# Tuning an antibody against a tetratricopeptide repeat protein

The target is a tetratricopeptide repeat protein from Burkholderiaceae, possibly a single domain of it, and the binder is an antibody Fv. All structures and binding outcomes here come from computer prediction, not measurement.

Target: MHMAMKLPEELTKDVYAYGAAGREAWKKGDIAEAEVNFTKAWEILPEPREQYDLAQSMTRGFVVFYRDTKQFDKAVHWLAEMKKAYGSGTGPDLTIGFLSGTVYFEAGDLDKSAEFFVPLYEQFGNRPFSGEDKKYLEFAKRASKGSK

Starting design: VH: EVKLHQSGAELVNPGASVKISCKAPGYIIYISLIEWVKQRPGHGLEWIGEILPVFGIINYNEKFKDKATFTADTSSNTAYMQLSSLTSDDSAVYYCAKAPRFYWGQGTTVTVSS VL: DIELTQSPSSMYASLGERVTITCKASQDVDFFFNWFQQKPGKSPKTLIYHTDRLMDGVPSRFSGSGSGQDYSLIISSLEFEDMGIYYCLQSYNVPNTFGGGTKLELK

Modelled complex:
């Protein structure tokens, strides 16, 4: 279990407000405005930011944002920040491993994507892929057969 | 051979609930896919459902969704299945197992008094 | 749901005989297939996981094979201790499903 601190309620409200503004800008296609708002939310966390429980969901959010807006160098940077927020251990490694697989898949680095997806598929089958885009599971299945 | 360890036999009244524990020595429950299985006397094996805490996965067989509830307690490294509103049809041996290889528990006999 | 048709439901065999038990899945289960043995009054014991991988401590006379929808458990030379009920399982898609079982008895 990763022990994390809670942010004071007043600051938490501000984090959520900037997060909501960022998601609204993203929905409208204003990627620059979305990034500004997400960054403002992040900067509310006192340093070292990774000690807060909100850092886990926020770093994950940055990975998804940069992956889905095709900013893959930034997505990879935020995977490293996610490792800091989640801490070390097999549990964090499994969670971050799935997202890493998705980032490299979208970036077109299928070899590196398979390095993350194939072990997950072999261990758990389709379960880590549940609720995600079917292309990831379909790729994991193909990559697993090719590695045999 | 690795074996999962389950809580002991239960004799209960109709309408009661029971909570069966499952421990996996040498494994971390949080990252384990734990399966729950029912076997009535003279019947085959029936899948109740599963829990994989690290990915937030809980899957129930539709037949058991109003009967069984799965939880996992990371601090005690224990998985649980609660069976509610017990009837005579719930009298069975209940197993936990760790996927994908299926290391089985010893089973927990639940007897619902008639 | 994926249905498993396990055959036969029961059989008699002699010591030293080669025994084959089959399971047919209603769809491709991509090698996510296990075989279990259950003796009277005992919990199930895994013999084979992932189609053809022998569990540690299981005698080498047991083997598994298959792909797609068709899977088999083979006992190359039956021994007295092999009496019991055998089950197959697919864990490819939830709900996981078991075969109906095969009761193996000595002639």
């Amino acid at each position: 279990m990763h022990m994390a601190m809670k942010l004071p309620e007043e600051l938490t409200k501000d984090v959520y407000a900037y997060g909501a503004a960022g998601r609204e800008a993203w929905k409208k296609g204003d990627i620059a405005e979305a990034e500004v708002n997400f960054t403002k939310a992040w900067e509310i966390l006192p340093e070292p930011r990774e000690q807060y429980d909100l850092a886990q969901s926020m770093t994950r959010g940055f990975v998804v944002f940069y992956r889905d807006t095709k900013q893959f160098d930034k997505a990879v940077h935020w995977l490293a920040e996610m490792k800091k927020a989640y801490g070390s251990g097999t549990g964090p490694d499994l969670t971050i491993g799935f997202l890493s697989g998705t980032v490299y898949f979208e970036a077109g680095d299928l070899d590196k994507s398979a390095e993350f997806f194939v072990p997950l598929y072999e261990q758990f089958g389709n379960r880590p892929f549940s609720g995600e885009d079917k292309k990831y599971l379909e790729f994991a299945k193909r990559a697993s057969k090719g590695s045999k | 051979e690795v074996k999962l360890h389950q809580s002991g036999a239960e004799l209960v009244n109709p309408g009661a609930s029971v909570k069966i524990s499952c421990k996996a020595p040498g494994y971390i429950i949080y990252i384990s896919l734990i399966e729950w299985v029912k076997q009535r006397p003279g019947h085959g094996l029936e899948w109740i459902g599963e829990i994989l805490p690290v990915f937030g996965i809980i899957n129930y067989n539709e037949k058991f969704k109003d009967k069984a509830t799965f939880t996992a307690d990371t601090s005690s490294n224990t998985a649980y299945m609660q069976l509610s509103s017990l009837t005579s049809d719930d009298s069975a041996v209940y197993y936990c197992a760790k996927a994908p290889r299926f290391y089985w528990g010893q089973g927990t006999t639940v007897t619902v008094s008639s | 749901d994926i249905e498993l048709t396990q055959s036969p439901s029961s059989m008699y065999a002699s010591l030293g005989e080669r025994v084959t038990i089959t399971c047919k899945a209603s769809q491709d289960v991509d090698f996510f297939f296990n075989w279990f043995q259950q003796k009277p009054g005992k919990s199930p014991k895994t013999l084979i996981y992932h189609t053809d991988r022998l569990m540690d401590g299981v005698p080498s006379r047991f083997s598994g094979s298959g792909s797609g929808q068709d899977y088999s458990l083979i006992i190359s030379s039956l021994e007295f201790e092999d009496m019991g009920i055998y089950y197959c399982l697919q864990s490819y898609n939830v709900p996981n499903t078991f075969g109906g079982g095969t009761k193996l008895e000595l002639k």

Numbering runs sequentially along each chain rather than following an antibody scheme. Binder residues are labelled VH or VL, and unlabelled residues are the target's.

The starting design straddles the target's loop at F124 and G125 and the helices flanking it. The first two VH binding loops, CDR-H1 and CDR-H2, cover a largely hydrophobic patch around L94, L120, F124 and P128. VL meets Y121, N126 and the lysines K141, K145 and K148. Between the chains lies R127, which forms a salt bridge with VH E50 and hydrogen bonds with VL N96 and the backbone of VL S91.

Each variant is made from the best design so far and compared with it. Its changes carry forward only if it does better.

## 1. VH I31H

VH I31, in CDR-H1, rests against T90 and L94. What VH I31H produces is tighter predicted binding, and the change is kept.

The histidine still meets L94, trades T90 for G91, and hydrogen-bonds to the backbone of P92. Nearby, VH F55 exchanges F124 for T95. A ring that can both pack and hydrogen-bond probably suits this border between a hydrophobic patch and exposed loop backbone.

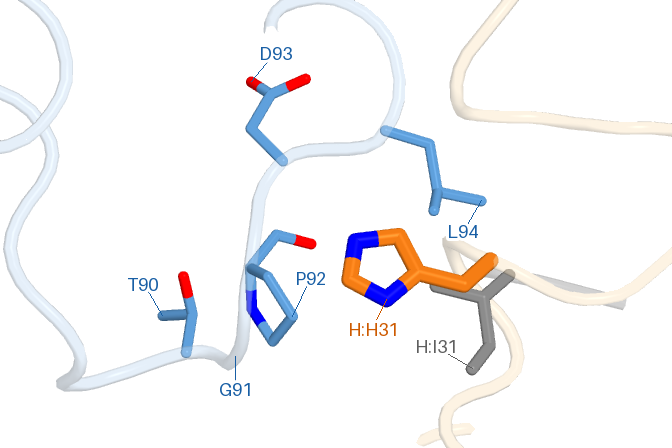
VH I31H beside T90 to L94, with the old side chain gray, the new one orange and target residues blue. These views use one predicted model apiece and draw its polar contacts as dashes; the discussion ignores those that don't recur across predictions.

## 2. VL D30I

VL D30, in CDR-L1, hydrogen-bonds to Y121 and forms a salt bridge with K145. With VL D30I, predicted binding deteriorates relative to the best design so far.

Isoleucine leans against K145 but can make neither polar interaction, and VL N93 loses its bond to N126. Nonpolar contact seems a poor substitute for a carboxylate facing a hydroxyl and a positive charge.

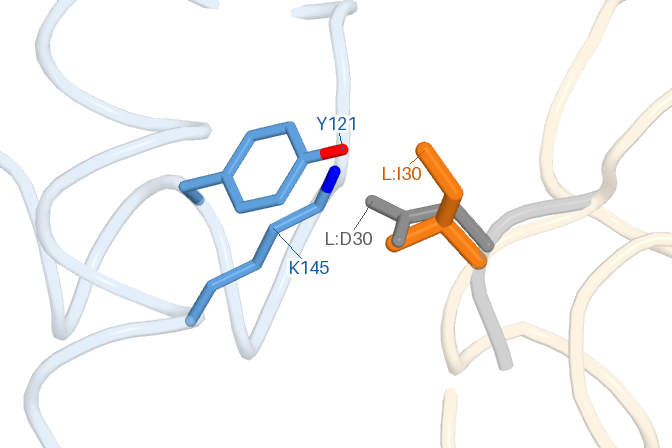
VL D30I with Y121 and K145.

## 3. VH L33I

VH L33, in CDR-H1, touches both F124 and R127. Swapping in VH L33I is expected to leave a much weaker binder.

Isoleucine retains only F124. VH L52 moves its contact from F124 to R127, and VH I57 loses the hold it had on that arginine. The two isomers are equally large, so shape is the likely problem: isoleucine branches closer to the backbone and fills the space differently.

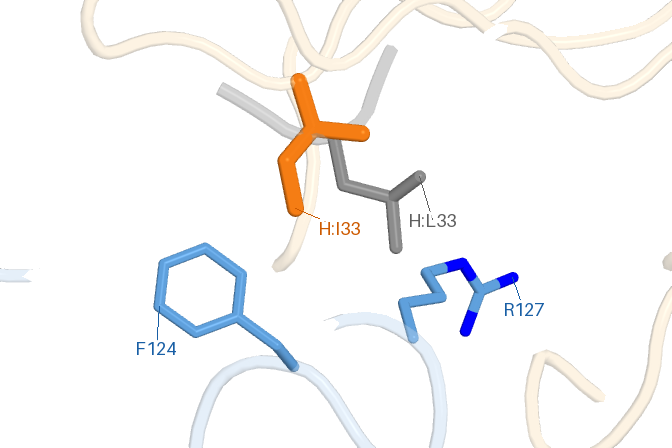
VH L33I with F124 and R127.

## 4. VH E50Y, VL F32K and VL V94D

VH E50, in CDR-H2, pairs with R127. VL F32, in CDR-L1, lies against Y121 and G125, while VL V94, in CDR-L3, only grazes R127. With all three changed, the binder ends up binding far worse in the prediction.

The antibody settles differently. VH Y50 hydrogen-bonds to S130 and the R127 backbone, VL K32 keeps the phenylalanine's partners, and VL D94 bonds to N126. R127 finds a substitute salt bridge in VH E35 but loses VH I57 and VL S91. Disturbing the arginine's surroundings may outweigh the new bonds, though no single change can be blamed.

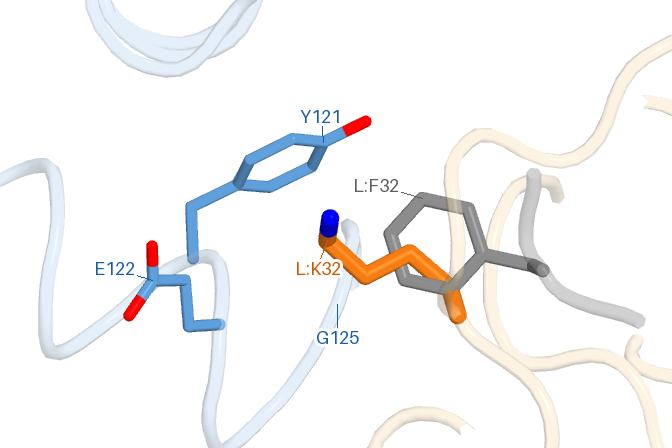
VL F32K with Y121, E122 and G125.

## 5. VH E50Y and VL D30M

These changes replace two acidic residues, the partners of R127 and of Y121 and K145 respectively. The pair is predicted to be strongly unfavorable for binding.

No reliable arrangement of the complex emerges. Removing both starting salt bridges is a plausible cause, but their shares cannot be separated.

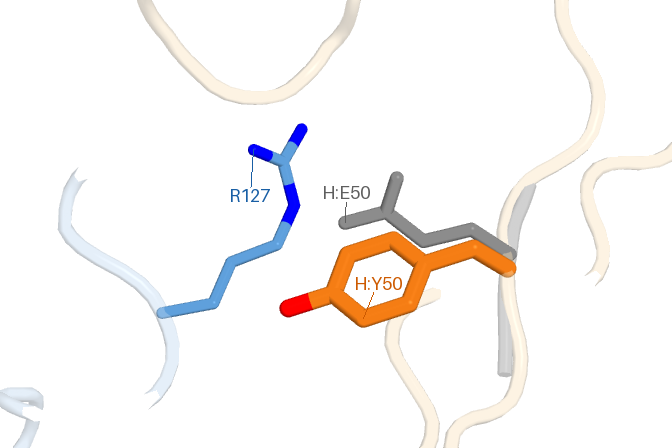
VH E50Y near R127, with the variant laid onto the earlier design's pose.

## 6. VL S91K

VL S91, in CDR-L3, hydrogen-bonds to R127 through its backbone. VL S91K produces weaker predicted binding.

The backbone bond survives, so the contacts do not explain the loss. An added positive charge near the arginine may be unwelcome.

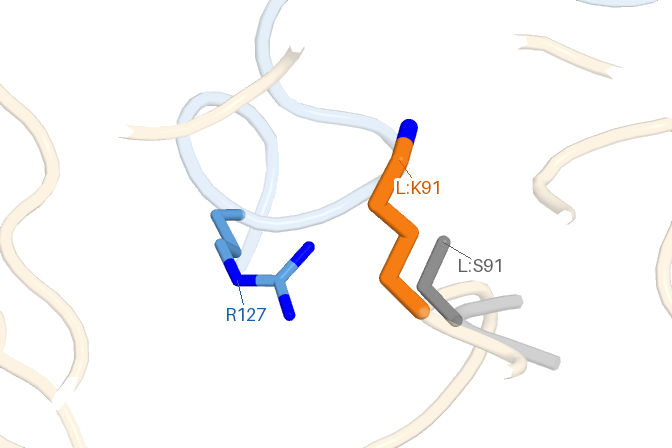
VL S91K with R127.

## 7. VL D30V

Valine now replaces the aspartate that engages Y121 and K145. Against the best design so far, computed binding deteriorates sharply.

VL V30 merely brushes Y121. Like isoleucine, it offers no polar group, and its shorter reach may explain the larger loss, since even the contact with K145 disappears.

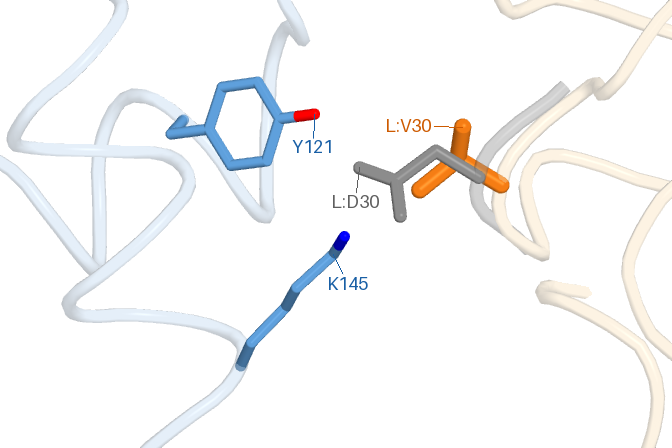
VL D30V with Y121 and K145.

## 8. VH L33I and VL D30N

This variant alters the leucine beside F124 and R127 and neutralizes the aspartate facing Y121 and K145. Swapping in both is predicted to leave a far weaker binder.

The antibody cannot be placed on the target with confidence. Because VH L33I is very costly alone, this says little about whether asparagine could stand in for aspartate.

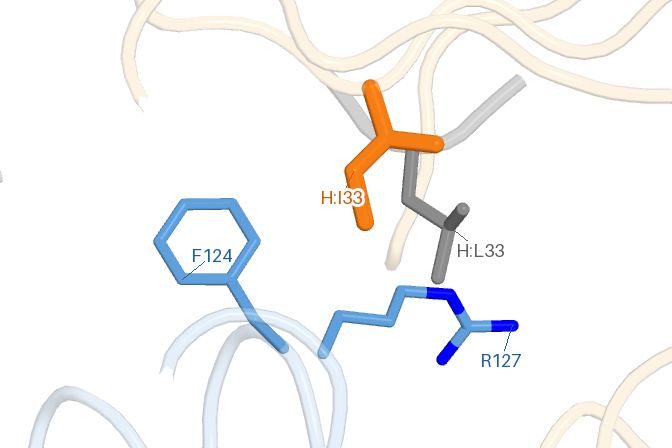
VH L33I, from the two-change variant, with F124 and R127.

## 9. VL F32S

VL F32 lays its ring against Y121 and G125. With VL F32S, the modelled binder ends up binding much worse.

Serine makes no lasting contact, and VL D30 loses its salt bridge to K145. VL F31 picks up Y121 and VL H50 bonds to the E122 backbone, but these do not compensate. The position probably needs enough nonpolar bulk to reach the tyrosine.

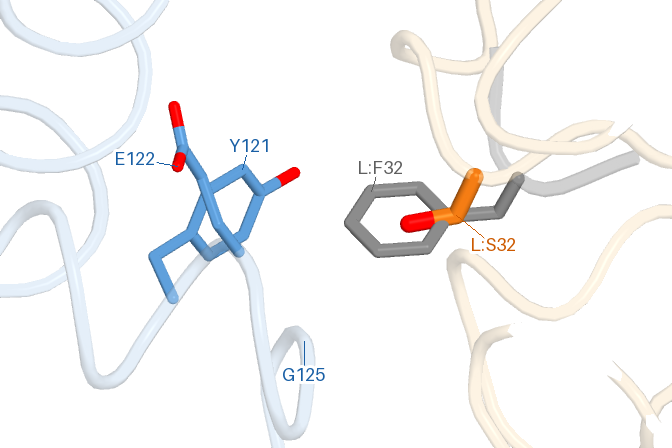
VL F32S with Y121, E122 and G125.

## 10. VH L52G

VH L52, in CDR-H2, sits against F124. VH L52G is computed to be highly unfavorable for binding.

Glycine has no side chain to offer, and the antibody repositions. VH F55 picks up F124 but loses T95, while VH L33 loses R127 and VL D30 loses K145. The leucine likely supports the fit of the whole interface.

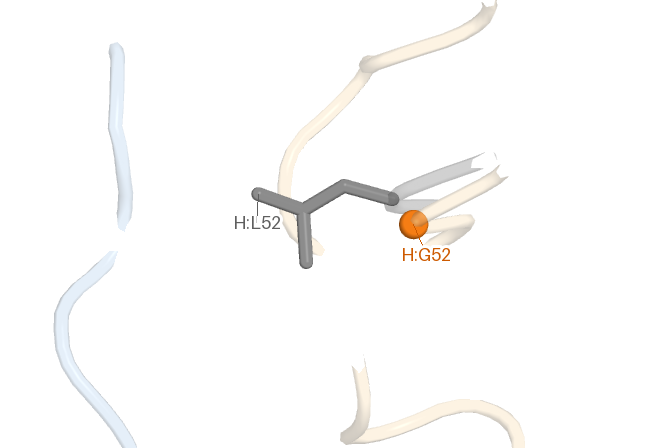
VH L52G, with the old binder laid onto the new pose and no target residue close enough to draw.

## 11. VH L33Q, VL R53K and VL Y92Q

VH L33 touches F124 and R127. VL R53, in CDR-L2, sits near the similarly charged K148, and VL Y92, in CDR-L3, lies along K141 and hydrogen-bonds to it. Together the changes produce weaker predicted binding.

VH Q33 keeps both partners, and VL K53 remains near K148. VL Q92 leaves K141 to bond with Y121 and, through its backbone, N126, which VL N93 releases. Losing K141 or placing a polar amide against F124 could each contribute.

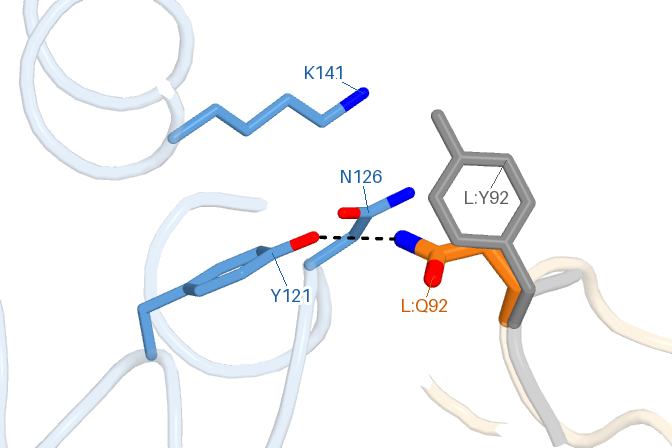
VL Y92Q with Y121, N126 and K141.

## 12. VH P53R and VL R53K

VH P53, in CDR-H2, has no consistent contact with the target, and VL R53 lies close to K148. Relative to the best design so far, predicted binding improves, and both changes are kept.

Neither new residue engages the target steadily, so the contacts leave the gain unexplained. Less repulsion from K148 or a relaxed CDR-H2 is conceivable, but neither change is tested alone.

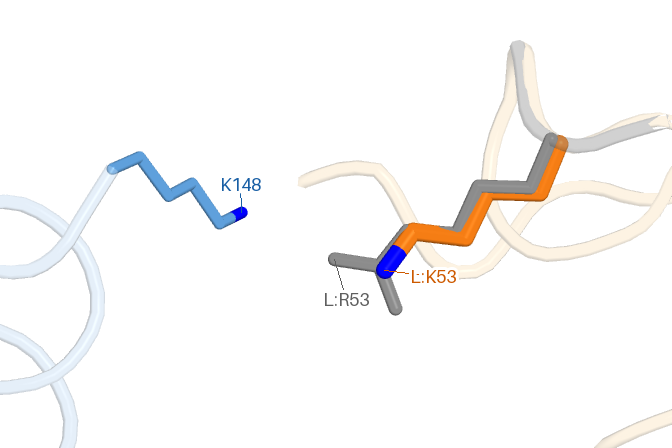
VL R53K with K148.

## 13. VH F55E, VL F32L and VL N96S

VH F55, in CDR-H2, covers L94, T95, L120 and P128. VL F32 meets Y121 and G125, and VL N96, in CDR-L3, hydrogen-bonds to R127. Swapping in all three is expected to leave a much weaker binder.

The prediction finds no dependable binding position. A carboxylate on the hydrophobic patch is the chief suspect, although the shorter serine may also miss R127.

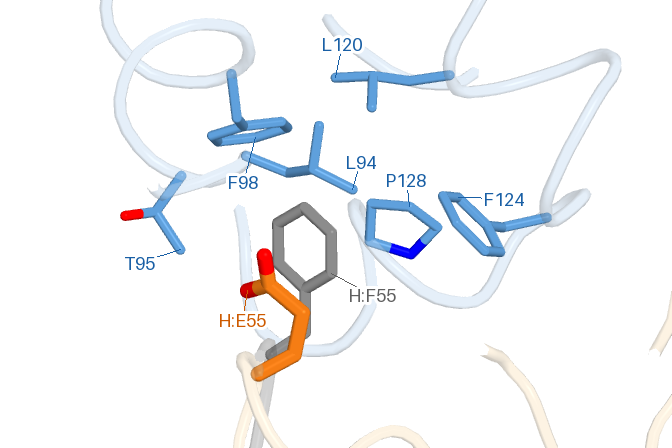
VH F55E near L94, F98, L120, F124 and P128, with the variant laid onto the earlier design's pose.

## 14. VH L33W

Tryptophan replaces the leucine that lies against F124 and R127. The binder ends up far worse in predicted binding.

No convincing complex forms in the model. The large ring is probably too bulky for a space that seems sensitive even to leucine's isomer.

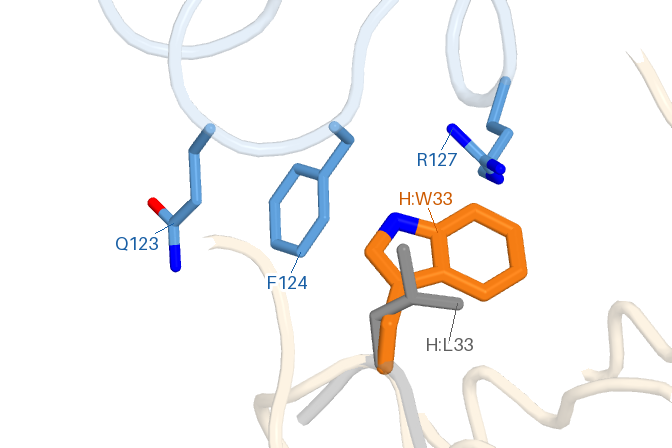
VH L33W near Q123, F124 and R127, with the variant laid onto the earlier design's pose.

## 15. VH L33I, VH P100F and VL S91D

VH L33 meets F124 and R127, VH P100 in CDR-H3 touches Q123, and the VL S91 backbone bonds to R127. The combination is predicted to be unfavorable for binding.

VH I33 and VH F100 retain the old partners. Despite its complementary charge, VL D91 hardly reaches R127, and the bond from VL N96 also disappears. The loosened hold on the arginine may contribute, alongside the already costly isoleucine.

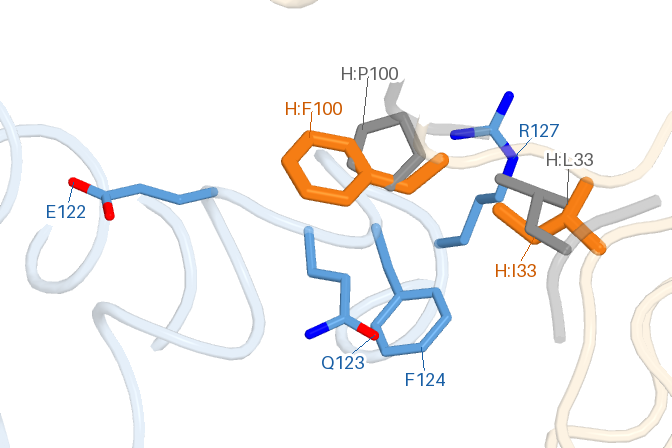
VH L33I and VH P100F with E122, Q123, F124 and R127.

## 16. VH R101E, VL F32L and VL S91F

VH R101, in CDR-H3, makes no persistent target contact. VL F32 lies against Y121 and G125, and VL S91 offers its backbone to R127. These changes produce tighter predicted binding, and all three are kept.

VH E101 also stays clear of the target. VL L32 retains Y121, and VL F91 preserves the backbone bond. VL D30 and VL F31 now nestle against Y121 too, with VL F31 also reaching E122. Closer packing around the tyrosine may explain the gain, but credit belongs to the set. VL F32L also appeared in variant 13, so its accompanying changes evidently matter.

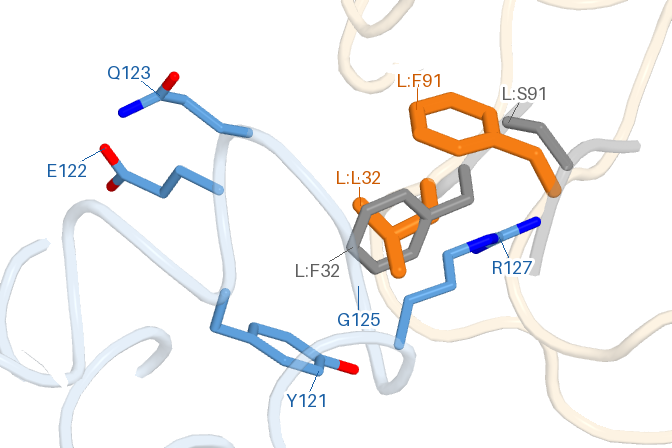
VL F32L and VL S91F with Y121, E122, Q123, G125 and R127.

## 17. VH L33I, VH L52N and VH I57L

VH L33 and VH L52 both touch F124, while VH L33 and VH I57, in CDR-H2, touch R127. With these changes, predicted binding deteriorates greatly.

The antibody moves on the target. VH L57 keeps R127, but VH I33 loses it, and VH N52 leaves F124 for L94. VH H31 and VH V54 lose L94, and VH F55 loses L120. New contacts with R60, Y86 and D93 apparently cannot make up for the disrupted hydrophobic fit.

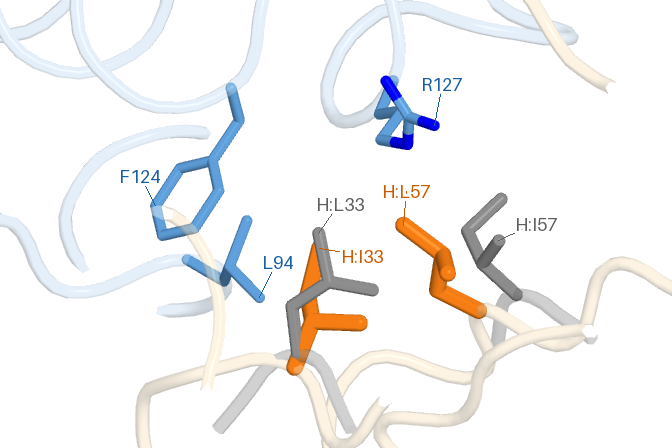
VH L33I and VH I57L with L94, F124 and R127, the old binder laid onto the new pose.

## What this target wants from a binder

The best design overall is variant 16, which carries VH I31H, VH P53R, VH R101E, VL F32L, VL R53K and VL S91F. It is predicted to bind far better than the start, with a confidently modelled interface.

Final design: VH: EVKLHQSGAELVNPGASVKISCKAPGYIIYHSLIEWVKQRPGHGLEWIGEILRVFGIINYNEKFKDKATFTADTSSNTAYMQLSSLTSDDSAVYYCAKAPEFYWGQGTTVTVSS VL: DIELTQSPSSMYASLGERVTITCKASQDVDFLFNWFQQKPGKSPKTLIYHTDKLMDGVPSRFSGSGSGQDYSLIISSLEFEDMGIYYCLQFYNVPNTFGGGTKLELK

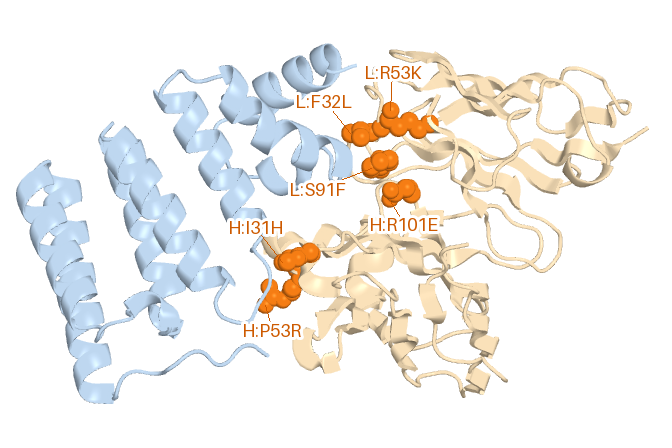
The final complex, with the target pale blue, the binder pale orange and side chains that differ from the start as orange spheres.

The predictions favor well-fitted nonpolar side chains over the hydrophobic patch. VH L33 and VH L52 hold F124, VH V54 meets L94, and VH F55 spans L94, T95, F98, L120 and P128. Histidine is preferred to isoleucine at VH 31, on the patch's edge. Every variant that replaces VH L33 fares worse.

Around R127, they favor keeping the acidic VH E50, the hydrogen bond from VL N96 and the backbone bond from VL 91, with VH L33 and VH I57 alongside. VL 91 can accommodate phenylalanine, whereas both variants with a charge there lose ground.

At Y121, they favor aspartate at VL 30 and nonpolar bulk at VL 31 and VL 32. The aspartate's hydrogen bond to Y121 persists in the final design, although its salt bridge to K145 does not. VL Y92 and VL N93 complete this side by bonding to K141 and N126.

The predictions argue against reshaping VH 33, shrinking VH 52 or VL 32 to a tiny residue, and making VL 30 hydrophobic. On evidence from combined changes only, they also discourage a charge at VH 55 and the loss of the acid at VH 50.